Designing a minibinder against holo-[acyl-carrier-protein] synthase

A tryptophan in a loop, flanked by methionines and histidines, marks this site on bacterial holo-[acyl-carrier-protein] synthase. Nearby helices offer both nonpolar and charged side chains. Every structure here, and every gain, loss or tie, is a computed estimate rather than a measurement.

The target: MIVGVGVDVVDVPRFRAQLERTPALRARLFTEDERDLPLRSLAARFAAKEAIAKAMGAPPGMMWHHCWIPRPDHGDGRPTVHLTGTVQAQAEALGITHWHLSLSHDGDVATAYVVAERRAAEEESA

The starting binder, of 93 residues: SDELEEFLREMLEEIMERFEDRGVDDDELIEEMAEHFLDHYRPVFEDDEFPDDDFDLSLDDVEDFLEFQLDRWIGFFIRYLRFLYRLARRRRR

Backbone model:
Amino acid sequence: MIVGVGVDVVDVPRFRAQLERTPALRARLFTEDERDLPLRSLAARFAAKEAIAKAMGAPPGMMWHHCWIPRPDHGDGRPTVHLTGTVQAQAEALGITHWHLSLSHDGDVATAYVVAERRAAEEESA
Amino acid sequence: SDELEEFLREMLEEIMERFEDRGVDDDELIEEMAEHFLDHYRPVFEDDEFPDDDFDLSLDDVEDFLEFQLDRWIGFFIRYLRFLYRLARRRRR
């Protein structure tokens, strides 16, 4: 069952200029697992965090370090959503069990698309 | 801080004016849109996990960041929140 869907779009040059003017924002928006990614990748992660918030109904007080999208283990691997703390608690309250994330860069635009899913428990061990 | 909180209240009025300039004519909706926008980004500035000395943001930095988000979001907010707000009011009536 789909709980929610989110999409967000970020102008990469404007995002780059923002982070260059205000370096402290990089640390406030991104975890240590994310901060060293290239700017286009950071813009996509910012869009992803916005899309995740939208998929949950944009609850107030979502902490930006409680949600992150690390570099995939392999260069061609899919990005994955990692939650902790307040964001994890909100996702659990909504019954979200699975996240599906797609990131894209094209020209000067970074895009993220997210589906939040409530999946009935599968008895793979049974 | 008290200084950041007072600044964000001043920003609220500016954000409300931006929505009004875009043709939103319901004062209650304007205030709710502006408050929702600020509440979404408040944790960027008020995260207790950051000591003030190492990751401090000036009020100018806060304003600059909020203006960037407002520029890219304002059309989206007007369209979607206006619809959702009117839908919610109908359900309560």

The binder's second helix lies along that loop, near target W64. A connecting loop passes target R28, and the third helix runs from target T22 to K54. Each variant is compared with the parent, the best design so far. All edits are to the binder.

1. What does F76W/L84Q do in the third helix? The variant is far superior by the score and becomes the parent. F76 touches only target K54, whereas the broader tryptophan also covers G57 and A58. Q84, like the leucine, makes no steady contact, so the larger ring is the likelier cause, though it is not tested alone.

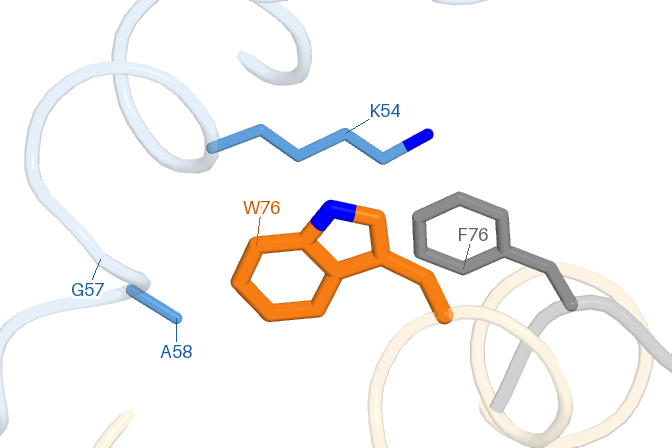
F76W beside target K54, G57 and A58, with the old side chain gray, the new one orange and target residues blue. Throughout, dashed lines are the polar contacts of just the one model drawn; only those that persist from model to model count as bonds in the text.

2. How does H40M/P43M fare in the second helix? It is expected to reduce affinity greatly. H40 rests on target A58 and M62 and hydrogen-bonds to the P59 backbone, while M40, unable to donate that bond, touches only P60. P43 lies against target G61, M62 and M63, but M43 keeps just M62. Binder H36 and D39 also lose their bonds to this loop.

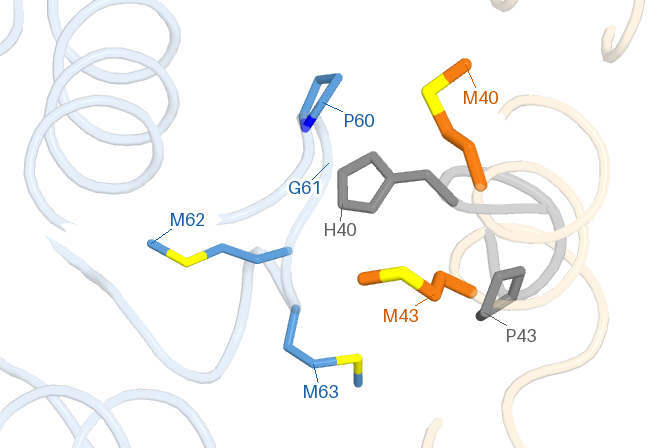
H40M/P43M near target P60 to M63, with the old binder laid onto the new pose.

3. And H36S/H40F/Y41A/F50L? This variant is far inferior by the score, and its pose cannot be placed with confidence. The edits remove side chains that hydrogen-bond to the target: H36 to the A58 backbone, H40 to the P59 backbone and Y41 to E50. Those losses may explain the result, but their shares are unknown.

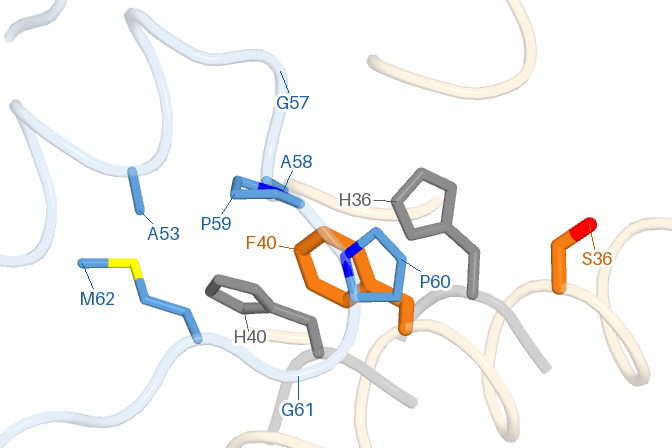
H40F and H36S near target G57 to M62, with the variant laid onto the parent's pose.

4. What follows from P43L/D64K? Predicted affinity drops sharply, and again no reliable pose emerges. Leucine replaces the compact proline against the target loop. In the third helix, D64 bonds to target Q18 and pairs with R21, so lysine would plausibly bring like charges together.

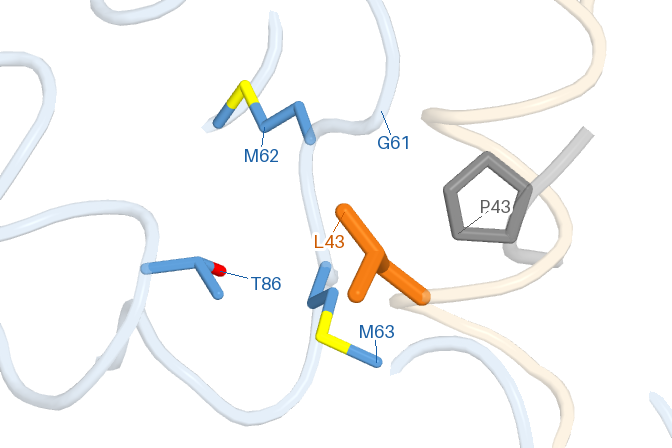
P43L near target G61, M62 and M63, with the variant laid onto the parent's pose.

5. Where does Y41R/V44M/F55S lead? To a far inferior score and an uncertain pose. In the parent, Y41 bonds to target E50, V44 nestles against L29 and W64, and F55 covers A24 and A27. Any of the three edits could spoil that fit.

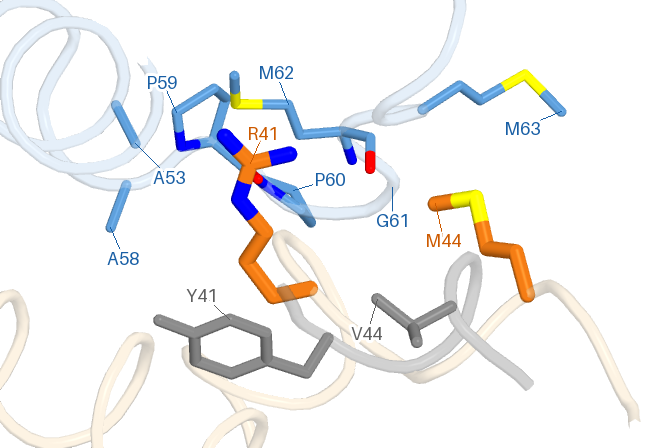
V44M and Y41R near target A58 to M63, with the variant laid onto the parent's pose.

6. What about F50M/F55R, in the connecting loop? Expected affinity is about unchanged, and the parent stays. Methionine keeps the contacts of F50 with target A27, R28 and H65, suggesting that a ring is optional here. R55 still touches target A24 but gives up A27 and a backbone hydrogen bond to R28.

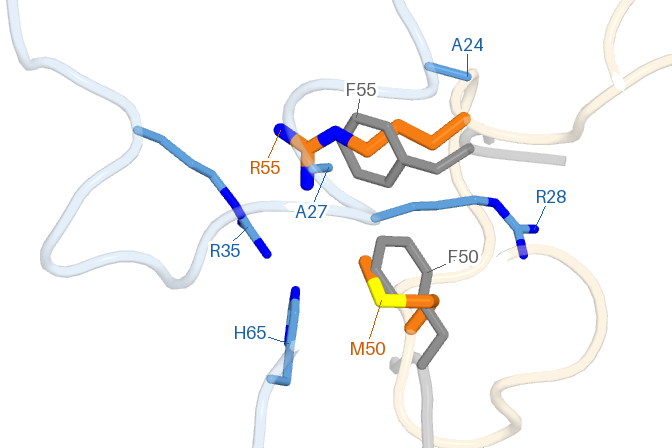
F50M/F55R beside target A24, A27, R28 and H65.

7. How does E14K/F68Y/L81I/R82G compare? It is superior by the score, and all four edits carry forward. Y68 sits against target R14, Q18 and F46 just as phenylalanine does. I81 newly grazes target G57 and A58, while positions 14 and 82 have no steady contact before or after. The contacts offer little explanation for the gain.

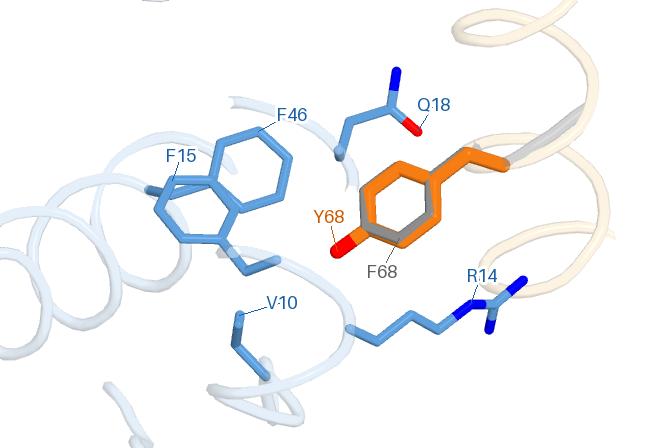
F68Y among target R14, F15, Q18 and F46.

8. What comes of F50Y/F65I/I81Y? The variant is expected to reduce affinity. F65, in the third helix, lies on target L25 and L29, but the smaller isoleucine reaches only L25. Y50 trades target A27 for a hydrogen bond to the R28 backbone, and Y81 makes no steady contact. Thinner nonpolar packing may be the cost.

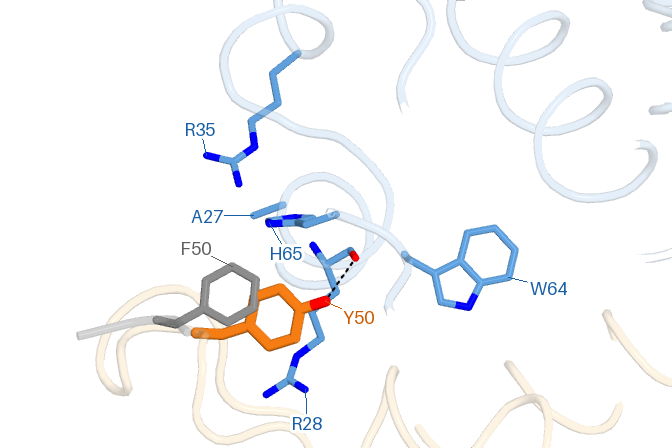
F50Y beside target A27, R28 and H65.

9. What of D39P/F50Y/F55N/D56Q? By the score, it is far inferior. P39 preserves the backbone bond to target G61. However, neither Y50 nor N55 holds target A27, Y50 slips off R28, and neutral Q56 loses the aspartate's salt bridge to R28. The connecting loop seems to loosen at several points together.

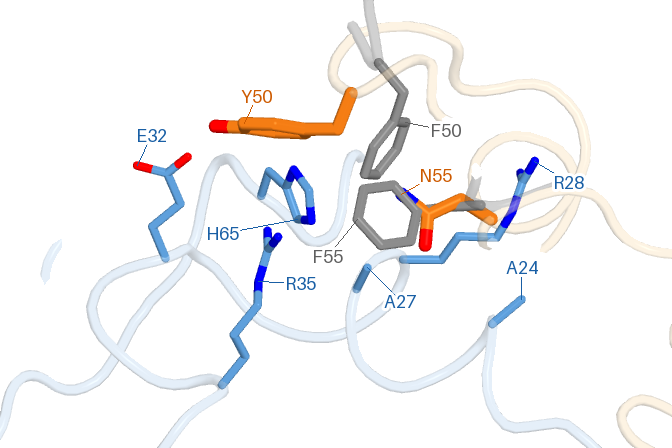
F55N and F50Y near target A24, A27, R28 and H65.

10. Does I30V/F65W change the prediction? Yes, affinity is expected to fall. Position 30 stays clear of the target. W65 keeps target L25 and L29 and adds Q18, but binder V44 loses L29. The bulkier ring may displace a neighbor from the leucine they share.

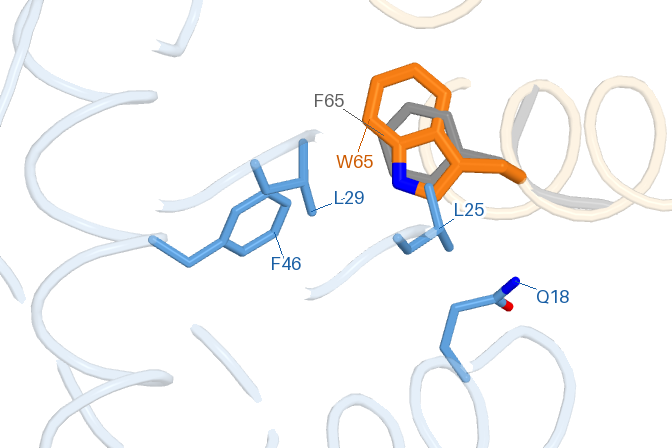
F65W among target Q18, L25, L29 and F46.

11. How does Y41F/D64N/F65M perform? It is far inferior by the score. Position 41 loses the hydroxyl that bonds to target E50, position 64 the charge that pairs with R21, and position 65 the ring on L25 and L29. None of the replacements keeps a steady contact, and binder V44 and F55 lose contacts too.

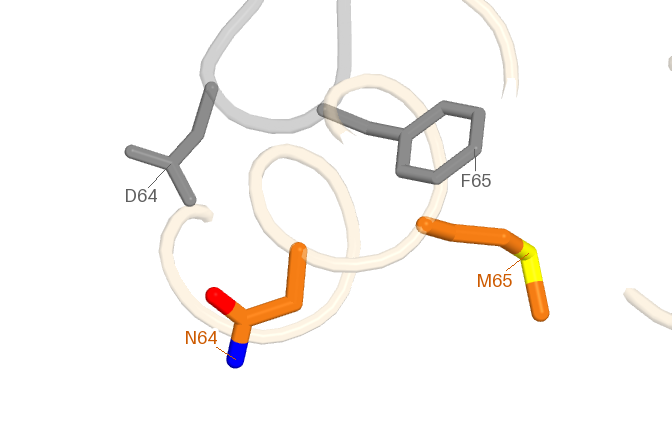
F65M and D64N, with the old binder laid onto the new pose and no target residue close enough to draw.

12. And D39S/D56E/Y68F? The score is essentially level, so the parent remains. S39 keeps the bond to target G61, which needs only backbone atoms. E56 loses the salt bridge to target R28, apparently at little cost. F68 matches the tyrosine's contacts, suggesting that the ring matters more than the hydroxyl.

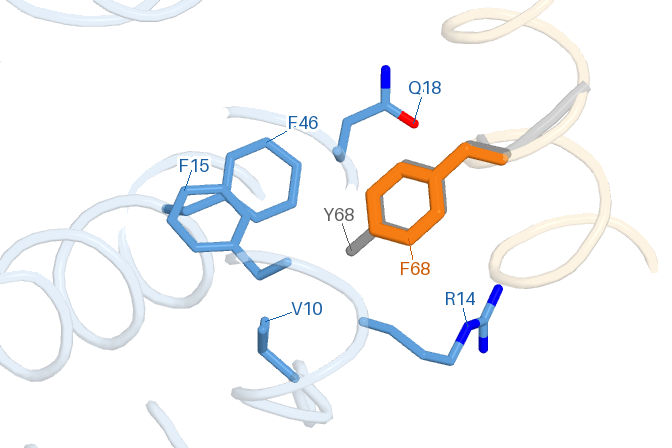
Y68F beside target R14, Q18 and F46.

13. What happens with F55Y/Y68F? Expected affinity declines. F68 again retains target R14, Q18 and F46, while Y55 keeps A27 and the backbone bond to R28 and adds A24. These contacts do not account for the decline.

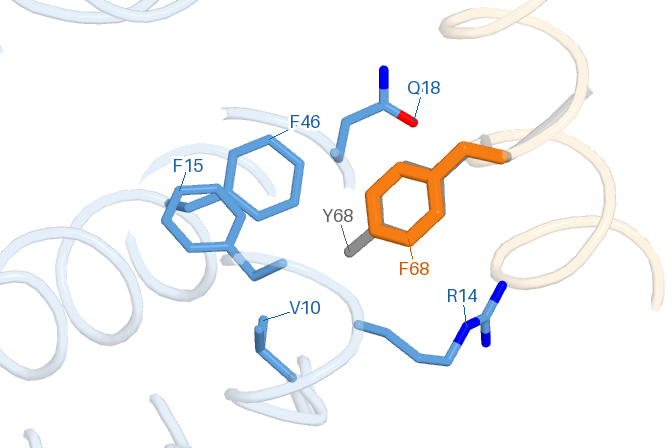
Y68F among target V10, R14, F15, Q18 and F46.

14. What does I30V/D61E/W73Q bring? It is expected to enhance affinity and becomes the parent. In the third helix, W73 bonds to target E50 and rests on E50, A53, K54 and A58. Glutamine, both a donor and an acceptor, instead hydrogen-bonds to D8, E50 and K54, which plausibly suits this charged patch. E61 touches target T22 without the aspartate's hydrogen bond, and V30 remains out of contact. No edit is isolated.

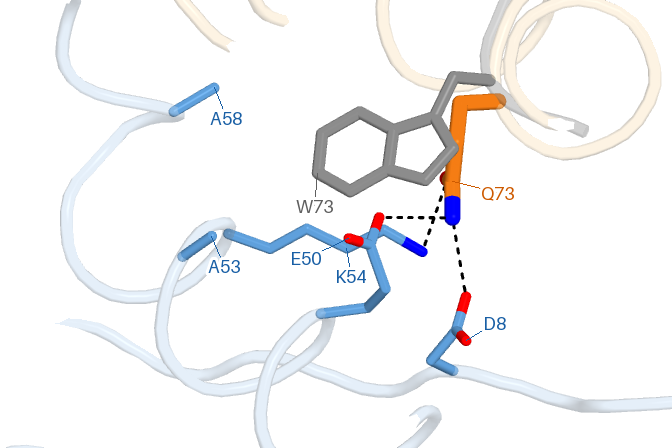
W73Q beside target D8, E50 and K54.

15. How does F55Y/F65W/L87A stand? It is far inferior by the score. Y55 exchanges target A24 for a backbone bond to R28, and position 87 stays off the target. W65 adds target Q18 and F46, but binder H40 loses its bond to the A58 backbone. As in variant 10, extra bulk may disturb the fit elsewhere.

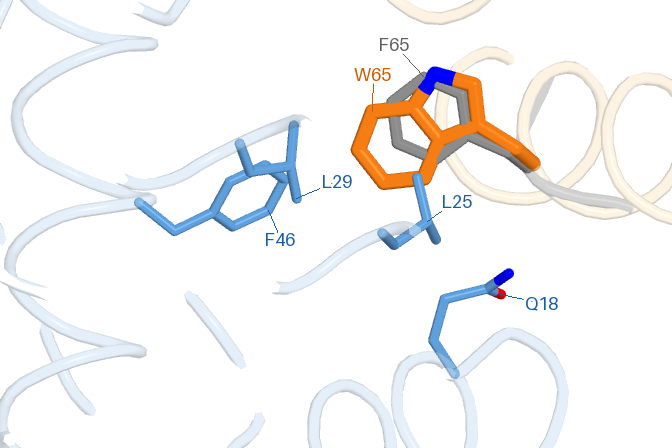
F65W against target Q18, L25, L29 and F46.

16. What is the effect of L57D/E61L? A large reduction in affinity is predicted. L57, in the connecting loop, covers target A24 and L25, a nonpolar surface ill suited to aspartate, and D57 leaves it. L61 keeps target T22 and adds R21. Farther off, binder D39 and H40 lose their bonds to target G61 and A58.

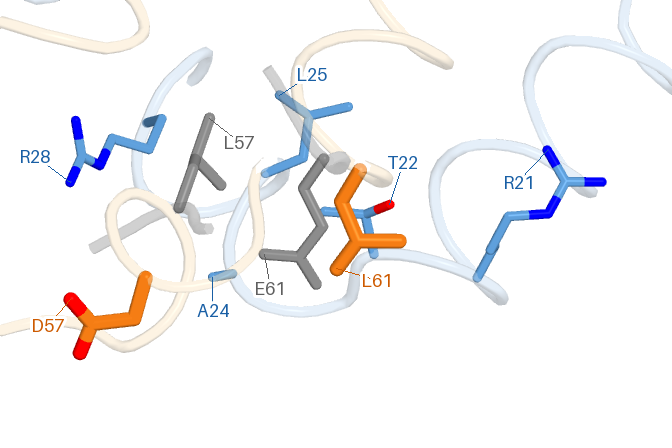
L57D/E61L near target R21, T22, A24 and L25.

17. Where does F45Y/F50Y/D64N/D71R land? Far below the parent by the score. Position 45 only brushes target R28 either way, but Y50 loses A27 and R28. N64 hydrogen-bonds to target Q18 and R21 without the salt bridge, and R71 gives up a slight contact with R14. Removing two acids near target arginines probably weakens the attraction.

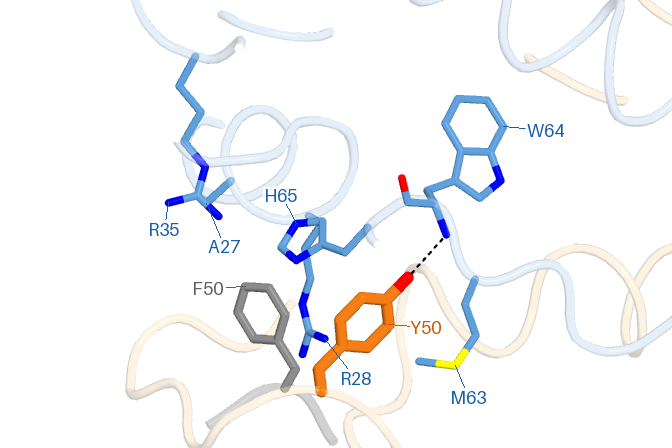
F50Y near target A27, R28 and H65.

18. What does F50L/F55Y yield? Predicted affinity holds about steady, and the edits are not kept. L50 retains target R28 and H65 but not A27, which Y55 still covers. Y55 also swaps target A24 for a backbone bond to R28. Its presence here suggests that it does not explain variant 15 by itself.

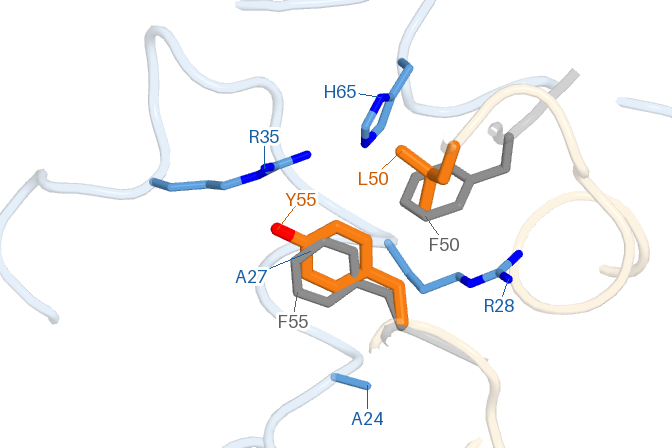
F50L/F55Y beside target A24, A27, R28 and H65.

19. And D39G/F50L? It is comparable by the score, leaving the parent in place. G39 loses the bond to target G61 and only skims P60 and G61, while binder H36 gains a bond to the G57 backbone. L50 again keeps target R28 and H65. Both positions appear to have some latitude.

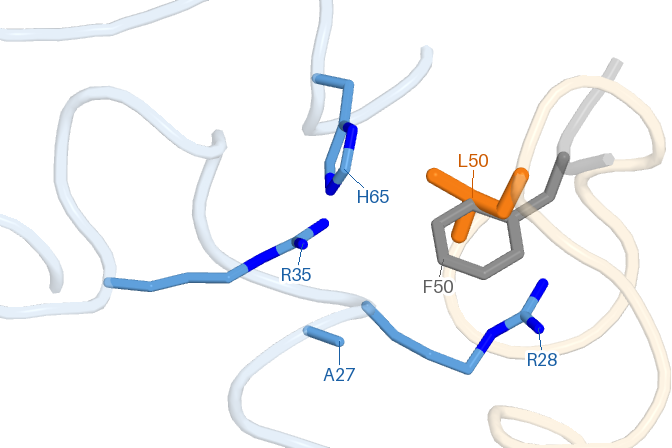
F50L near target A27, R28 and H65.

The best design is variant 14, far superior to the start by the score and with a confidently modelled interface. It carries E14K/I30V/D61E/F68Y/W73Q/F76W/L81I/R82G/L84Q.

Its sequence: SDELEEFLREMLEKIMERFEDRGVDDDELVEEMAEHFLDHYRPVFEDDEFPDDDFDLSLDEVEDFLEYQLDRQIGWFIRYIGFQYRLARRRRR

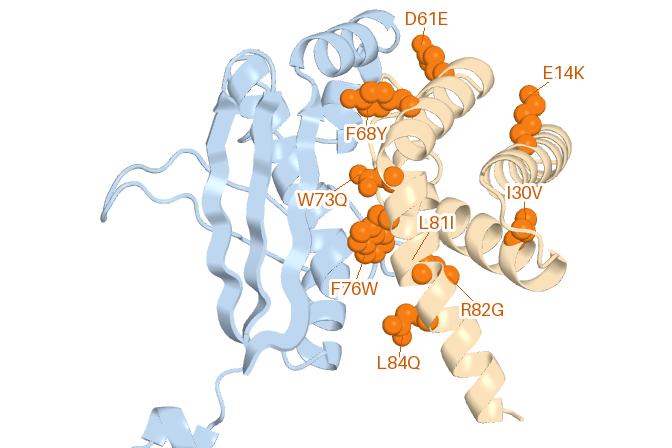
The final complex, with the target pale blue, the binder pale orange and side chains that differ from the start as orange spheres.

What, then, does this target want? Bearing in mind that edits come in groups, the predictions favor a binder with H36 and H40 bonding to the target loop's backbone, compact P43 beside it, and Y41 bonding to target E50. They favor nonpolar V44, L57 and F65 over the target's A24, L25 and L29. Along the third helix, they favor an acid at 64 for target R21, an aromatic ring at 68, polar Q73 for the target's D8, E50 and K54, and a broad ring at 76. Binder Q69 and R72, never varied, also bond to that charged patch.

Binder positions 39, 50 and 55 allow some variation, although every variant with tyrosine at 50 is inferior by the score. The predictions argue against replacing H40, P43 or Y41, putting an acid at 57, removing the negative charge at 64, or exchanging F65 for isoleucine, methionine or tryptophan.